A nanobody against a MaoC-like protein

The target is a MaoC-like domain-containing protein from Actinomycetes. Its site combines a strand, the loop that follows it, and neighbouring loops and helices.

Target sequence: MTTSPRSQAASAPPPGPVVLDVTPDLVARWADVVDDHNPLHLDPQFAAGTPFGAPIAHGSLVFALACDAAQAAGAGDGTLAVRFTAPVPVGSRLVVGTGPDGAPDVRCGADQPVRVTLTRRSTS

Starting nanobody: QVQLQESGGGLVQAGGSLRLSCAASGNLADIDEVGWYRQAPGKEREFVAAIMYNGNTYYADSVKGRFTISRDNAKNTVYLQMNSLKPEDTAVYYCASDFGSYWGQGTQVTVSS

Predicted structure:
Amino acid sequence: MTTSPRSQAASAPPPGPVVLDVTPDLVARWADVVDDHNPLHLDPQFAAGTPFGAPIAHGSLVFALACDAAQAAGAGDGTLAVRFTAPVPVGSRLVVGTGPDGAPDVRCGADQPVRVTLTRRSTS
Amino acid sequence: QVQLQESGGGLVQAGGSLRLSCAASGNLADIDEVGWYRQAPGKEREFVAAIMYNGNTYYADSVKGRFTISRDNAKNTVYLQMNSLKPEDTAVYYCASDFGSYWGQGTQVTVSS
């Protein structure tokens, strides 16, 4: 887990969308962290034989990025539900912003590869 | 933790059909993305088909037009309908969820000529 400031001083404008390049090196490092070296994620020749055309990011990596974005936006005490709606090819660029309900809005080109729903602490 | 169980494998003649199922066991957690993979003896595991939570589907070229992946979210189950089976489809078939994060035990499919 990367370290972030525990408290965010007031008055700074919200940061703009986070841009993350899903590089082969990032995915290889993630493979080591989670001990998942499936060639679907790591081997361009294997992946060329799939409909994806390129290796795809681990679902756990995409999930972790959505969680990190929610935490940076101040939703760290909420509950995230993540549903996969498209793969994220290695070599693509993710743009992570904030959706109209405050949940992370994760884009890969025109696609939304995950649907993220944020449930904040609420009064019952 | 999601645990997956495949069923529906067996022996079938070339040209025949089988339907495989992938269901979550234990808790009633919703399954998300599901992919089917297969491994023949002496070969590496290969991708067969995948279905996203919203129903988008993906197929390996070798099975396109013969296999159909589908899901029934009310039953928390994913199906692989395999038609026009060939001896080359003989393998252990595995379902996996969340792009390979959770795997089933596998079910044997044997296609005889």

The target's strand runs through Val82, Arg83 and Phe84 into the loop of Thr85 to Pro87, with Pro51, Phe52 and Ile56 nearby. Numbering is sequential along each chain, not by an antibody scheme. All structures and binding outcomes here are predicted, not measured. Each mutant is built on the best design so far, the parent.

1. The Met52Phe mutant is predicted to bind far worse than the parent. The binder's Met52, in CDR2, rests against target Phe84, Thr85 and Ala86, whereas the new ring only grazes the target's own Phe52. The pose shifts, and binder Asp32 loses its hydrogen bond to the Phe84 backbone. A rigid ring probably cannot fit where the flexible methionine does.

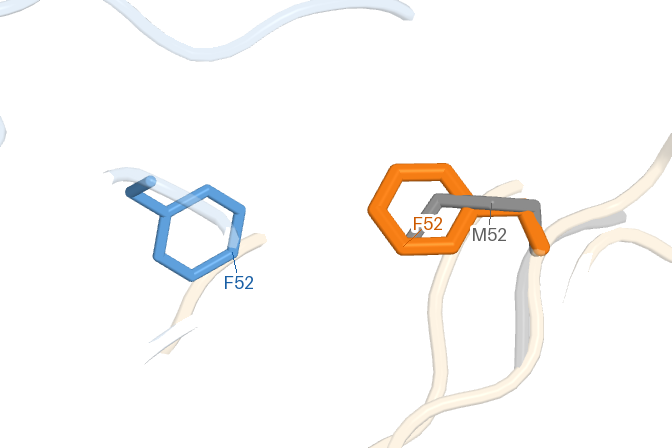
Met52Phe near target Phe52, with the old binder laid onto the new pose; the old side chain is gray, the new one orange and target residues blue. Only one of the repeated predictions is pictured each time, with dashes for its possible hydrogen bonds; a bond that most other predictions lack is treated as absent in the text.

2. Relative to the parent, Asp32Phe makes the predicted interaction much weaker. In CDR1, Asp32 lies against target Arg83 and Phe84 and hydrogen-bonds to the latter's backbone. The mutant cannot be placed reliably, plausibly because a bulky nonpolar ring has no way to bond to the strand.

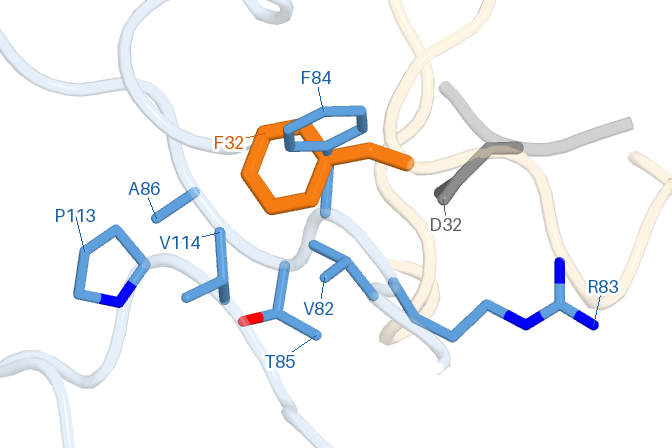
Asp32Phe laid onto the parent's pose, with target Val82 to Ala86, Pro113 and Val114.

3. With Tyr59Met in place, the binder is predicted to outperform the parent. Both side chains at this CDR2 position merely brush target Pro51, so the contacts do not explain the gain. This mutant becomes the parent.

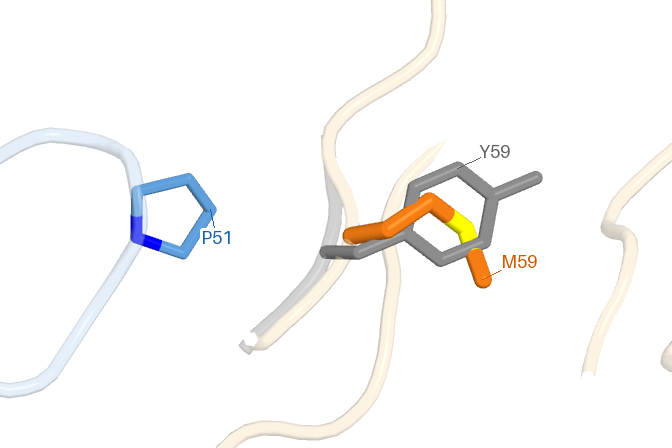
Tyr59Met beside target Pro51.

4. Predicted binding strength for Tyr58Asp is far lower than for the parent. The CDR2 tyrosine covers target Pro51, Phe52 and Pro87, a nonpolar patch well suited to an aromatic ring. With a short, charged aspartate there, no dependable pose emerges, presumably because that cover is gone.

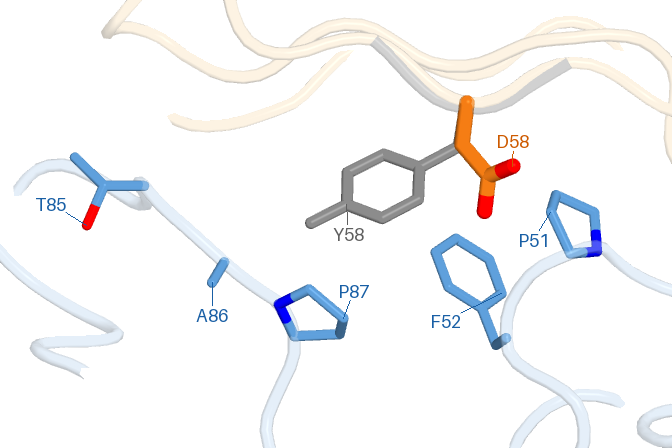
Tyr58Asp laid onto the parent's pose, with target Pro51, Phe52 and Thr85 to Pro87.

5. The binder bearing Asp32Asn is expected to engage the target more tightly than the parent does. Asparagine keeps the contacts with target Arg83 and Phe84 and hydrogen-bonds to the backbone of Val82 as well as Phe84. Binder Tyr53 also gains a hydrogen bond to Arg83. An amide both donates and accepts, which likely suits a strand edge better than a carboxylate. Asn32 joins Met59 in the parent.

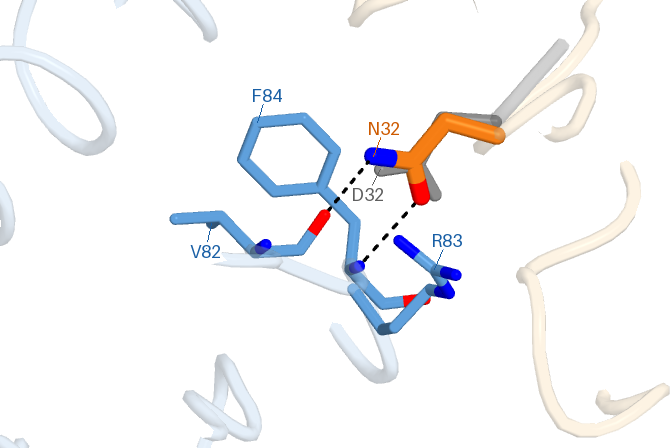
Asp32Asn with target Val82, Arg83 and Phe84.

6. The Tyr53Gln replacement is predicted to be strongly detrimental. In CDR2, Tyr53 leans on target Arg83 and hydrogen-bonds to it, while its backbone pairs with that of Phe84. Glutamine could in principle keep the backbone bond, yet the complex becomes uncertain, suggesting that the ring itself matters.

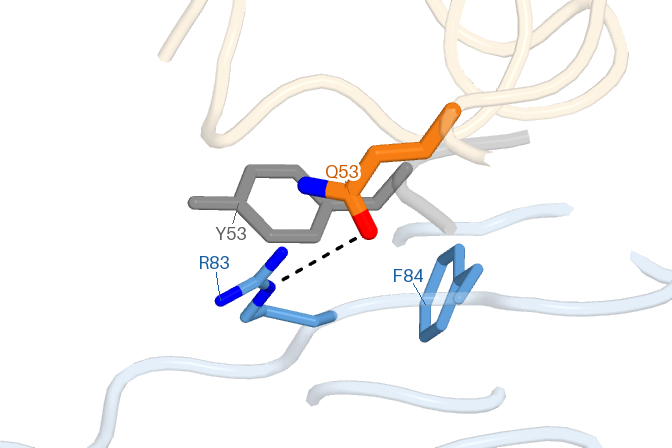
Tyr53Gln with target Arg83 and Phe84.

7. Compared with the parent, Met52Gly greatly weakens the computed interaction. Glycine removes the side chain that lay along target Phe84, Thr85 and Ala86, and no trustworthy pose remains. Taken with the phenylalanine mutant, this suggests a space that needs filling by something pliable.

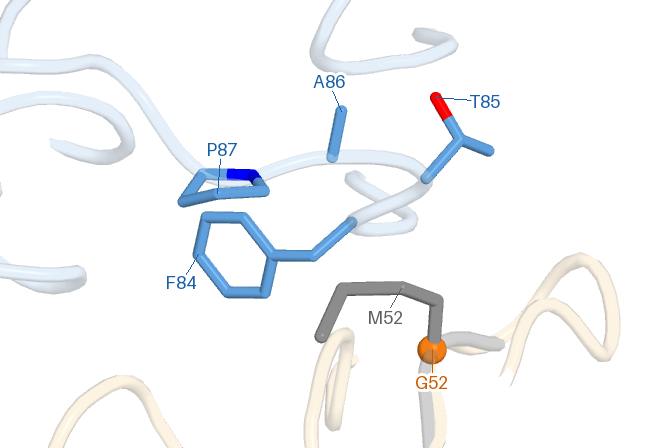
Met52Gly laid onto the parent's pose, with target Phe84 to Pro87.

8. With Asn32Thr, the binder underperforms the parent in the prediction. Threonine still touches target Arg83 but loses the hydrogen bonds to the Val82 and Phe84 backbone. Although polar, it is probably too short to reach them.

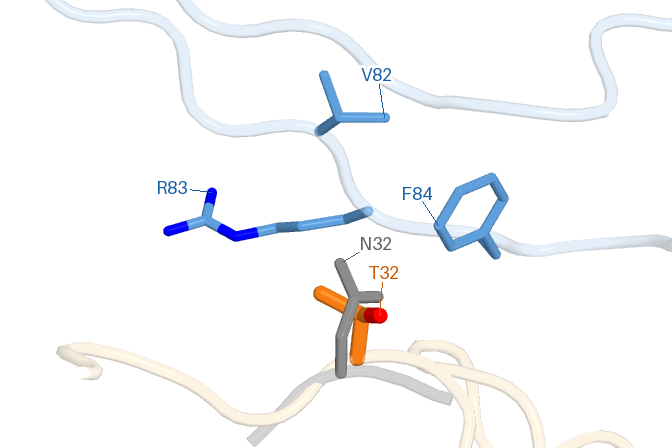
Asn32Thr with target Val82, Arg83 and Phe84.

9. Modelled binding of the Asp30Met mutant is weaker than the parent's. Asp30, in CDR1, forms a salt bridge with target Arg83, while methionine finds no consistent contact. Losing the charge pair is the likely cost.

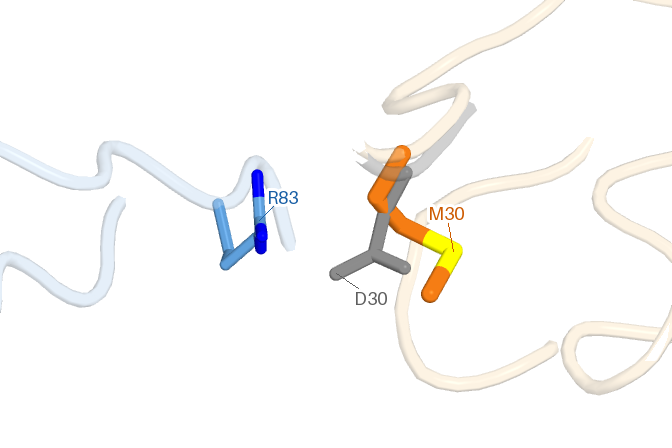
Asp30Met beside target Arg83.

10. The Ala50Tyr mutant is expected to hold the target much less tightly than the parent does. The CDR2 alanine hardly reaches target Phe52, whereas tyrosine presses against Leu40, Phe52 and Ile56. Meanwhile, binder Tyr53 loses its hydrogen bond to Arg83. The added bulk may disturb the fit along the strand, outweighing the new contacts.

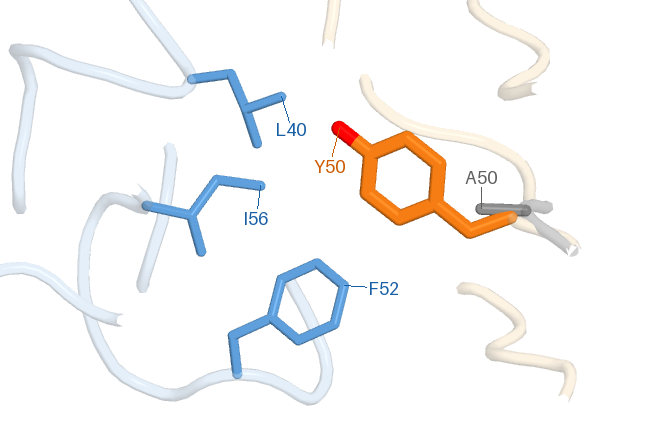
Ala50Tyr with target Leu40, Phe52 and Ile56.

11. For Tyr53Lys, the computed verdict is a large loss. The tyrosine that lay against target Arg83 gives way to a like charge, and the binder has no well-defined placement. Repulsion may contribute, but neutral glutamine fares badly too, so the missing ring is the simpler explanation.

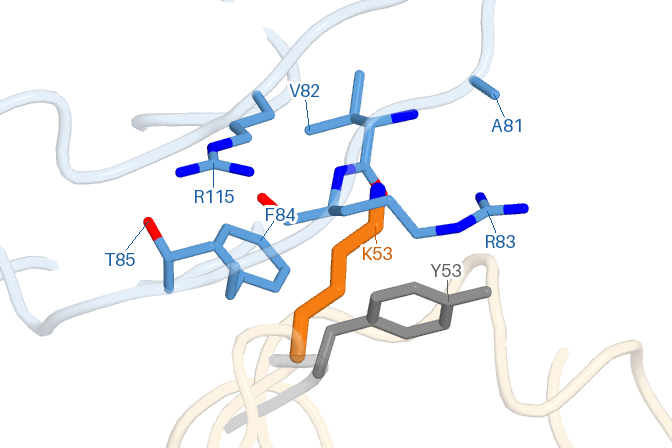
Tyr53Lys laid onto the parent's pose, with target Ala81 to Thr85 and Arg115.

12. Relative to the parent, Ser101Ile weakens the predicted interaction. This CDR3 serine skims target Asp36, Gly59 and Ser60. Isoleucine settles against Ser60, and binder Phe99 gains contact with Gly59. These additions do not account for the loss, though a greasy side chain may be ill suited to such polar neighbours.

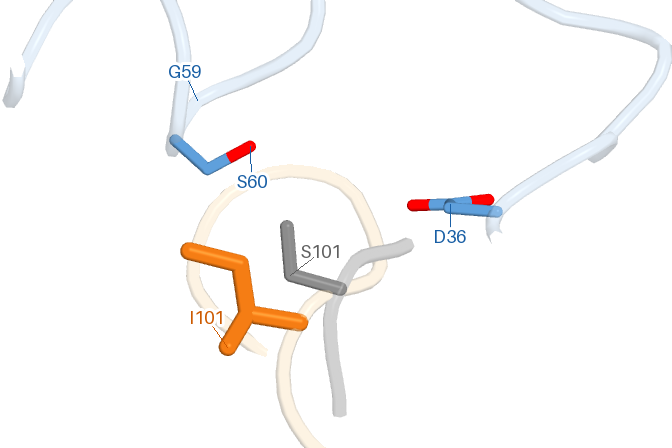
Ser101Ile with target Asp36, Gly59 and Ser60.

13. Carrying Tyr58Arg, the binder is predicted to fall far short of the parent. Arginine replaces the ring over target Pro51, Phe52 and Pro87, and the pose can no longer be trusted. Since aspartate does likewise, the patch appears to favor an aromatic face over a charge of either sign.

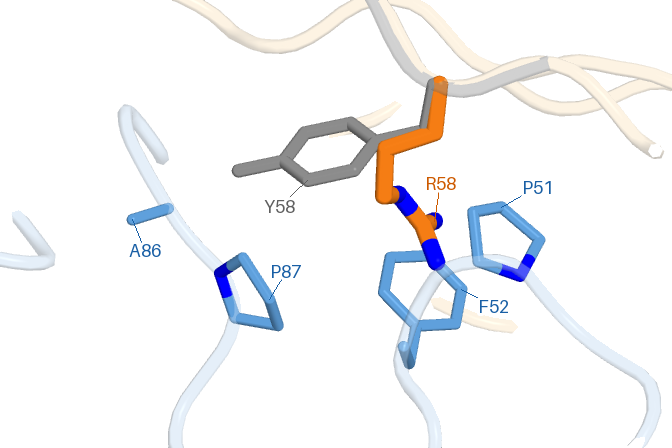
Tyr58Arg laid onto the parent's pose, with target Pro51, Phe52, Ala86 and Pro87.

14. Predicted binding strength for Asn56Ser is about level with the parent's. In the starting design, this CDR2 asparagine hydrogen-bonds to the backbone of target Thr85, but in the current parent it only grazes that residue, as does serine. Little seems to be at stake, and Asn56 stays.

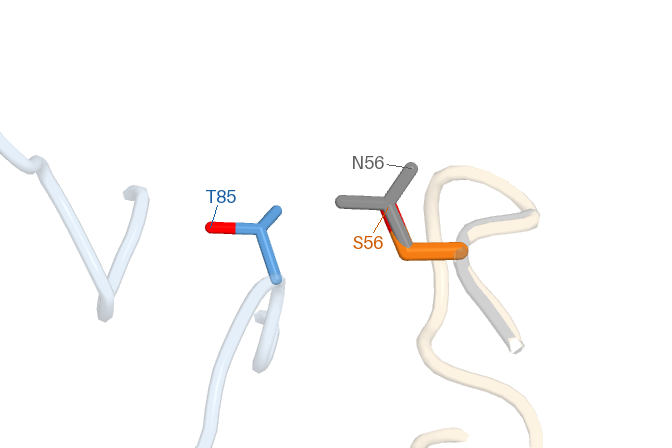
Asn56Ser beside target Thr85.

15. The binder bearing Glu33Ile is modelled as gripping far less tightly than the parent. Glu33, in CDR1, rests on target Phe84, while isoleucine makes only glancing contact with Ile56. New contacts appear elsewhere, including a hydrogen bond from binder Tyr37 to target Asn38. However, binder Tyr53 loses its backbone pairing with Phe84, Asp98 leaves Phe84, and Asn32 leaves Arg83. The glutamate probably helps keep the binder seated on the strand.

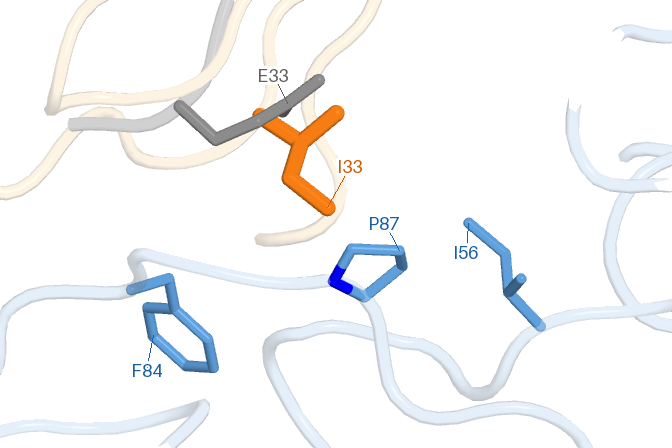
Glu33Ile with target Ile56, Phe84 and Pro87.

16. The Asn32Arg replacement is computed to be highly detrimental. Arginine lies against target Val82 and Phe84 but makes none of asparagine's backbone hydrogen bonds, and it brings positive charge near Arg83. Like phenylalanine, it is probably too large to meet the strand edge in the same way.

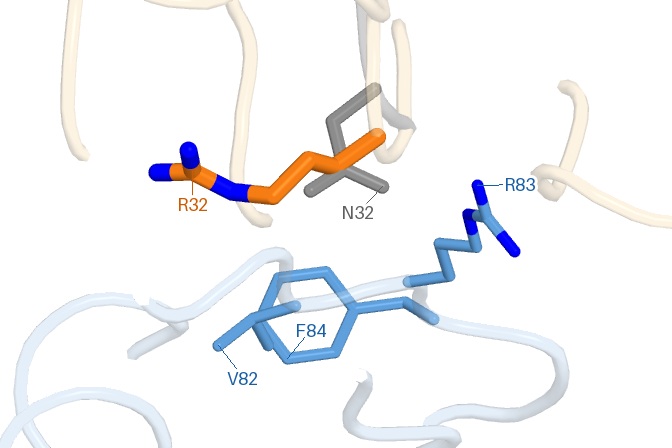
Asn32Arg with target Val82, Arg83 and Phe84.

The best design carries Tyr59Met and Asp32Asn. It is predicted to bind far better than the starting nanobody, with a confidently modelled interface.

Final nanobody: QVQLQESGGGLVQAGGSLRLSCAASGNLADINEVGWYRQAPGKEREFVAAIMYNGNTYMADSVKGRFTISRDNAKNTVYLQMNSLKPEDTAVYYCASDFGSYWGQGTQVTVSS

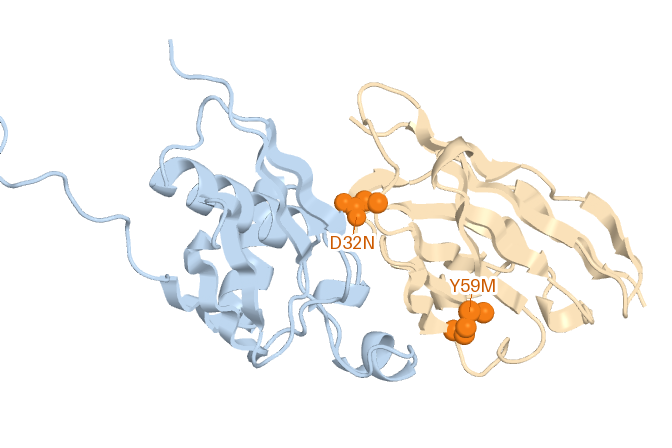
The whole final complex, with the target pale blue, the binder pale orange and the side chains that differ from the start as orange spheres.

The predictions favor a binder closely fitted to the target's Val82 to Phe84 strand. At binder position 32, that means a compact side chain able to hydrogen-bond to the backbone, with asparagine the best of those tried. Target Arg83 is best met by an acid at 30 and a tyrosine at 53. Glu33 belongs against Phe84, and a flexible methionine at 52 along Phe84 to Ala86. The target's Pro51, Phe52 and Pro87 patch favors an aromatic ring at 58. Binder Phe47, Asn54, Asp98 and Phe99 also contribute contacts, but their preferences are untested.

At the margins, methionine is favored over tyrosine at 59 for no evident reason, and 56 accepts asparagine or serine. The predictions argue against bulk at 32, 50 and 101, a rigid ring or no side chain at 52, and giving up the acids at 30 and 33 or the tyrosines at 53 and 58. Extra contacts elsewhere do not appear to repay a loosened hold on the strand.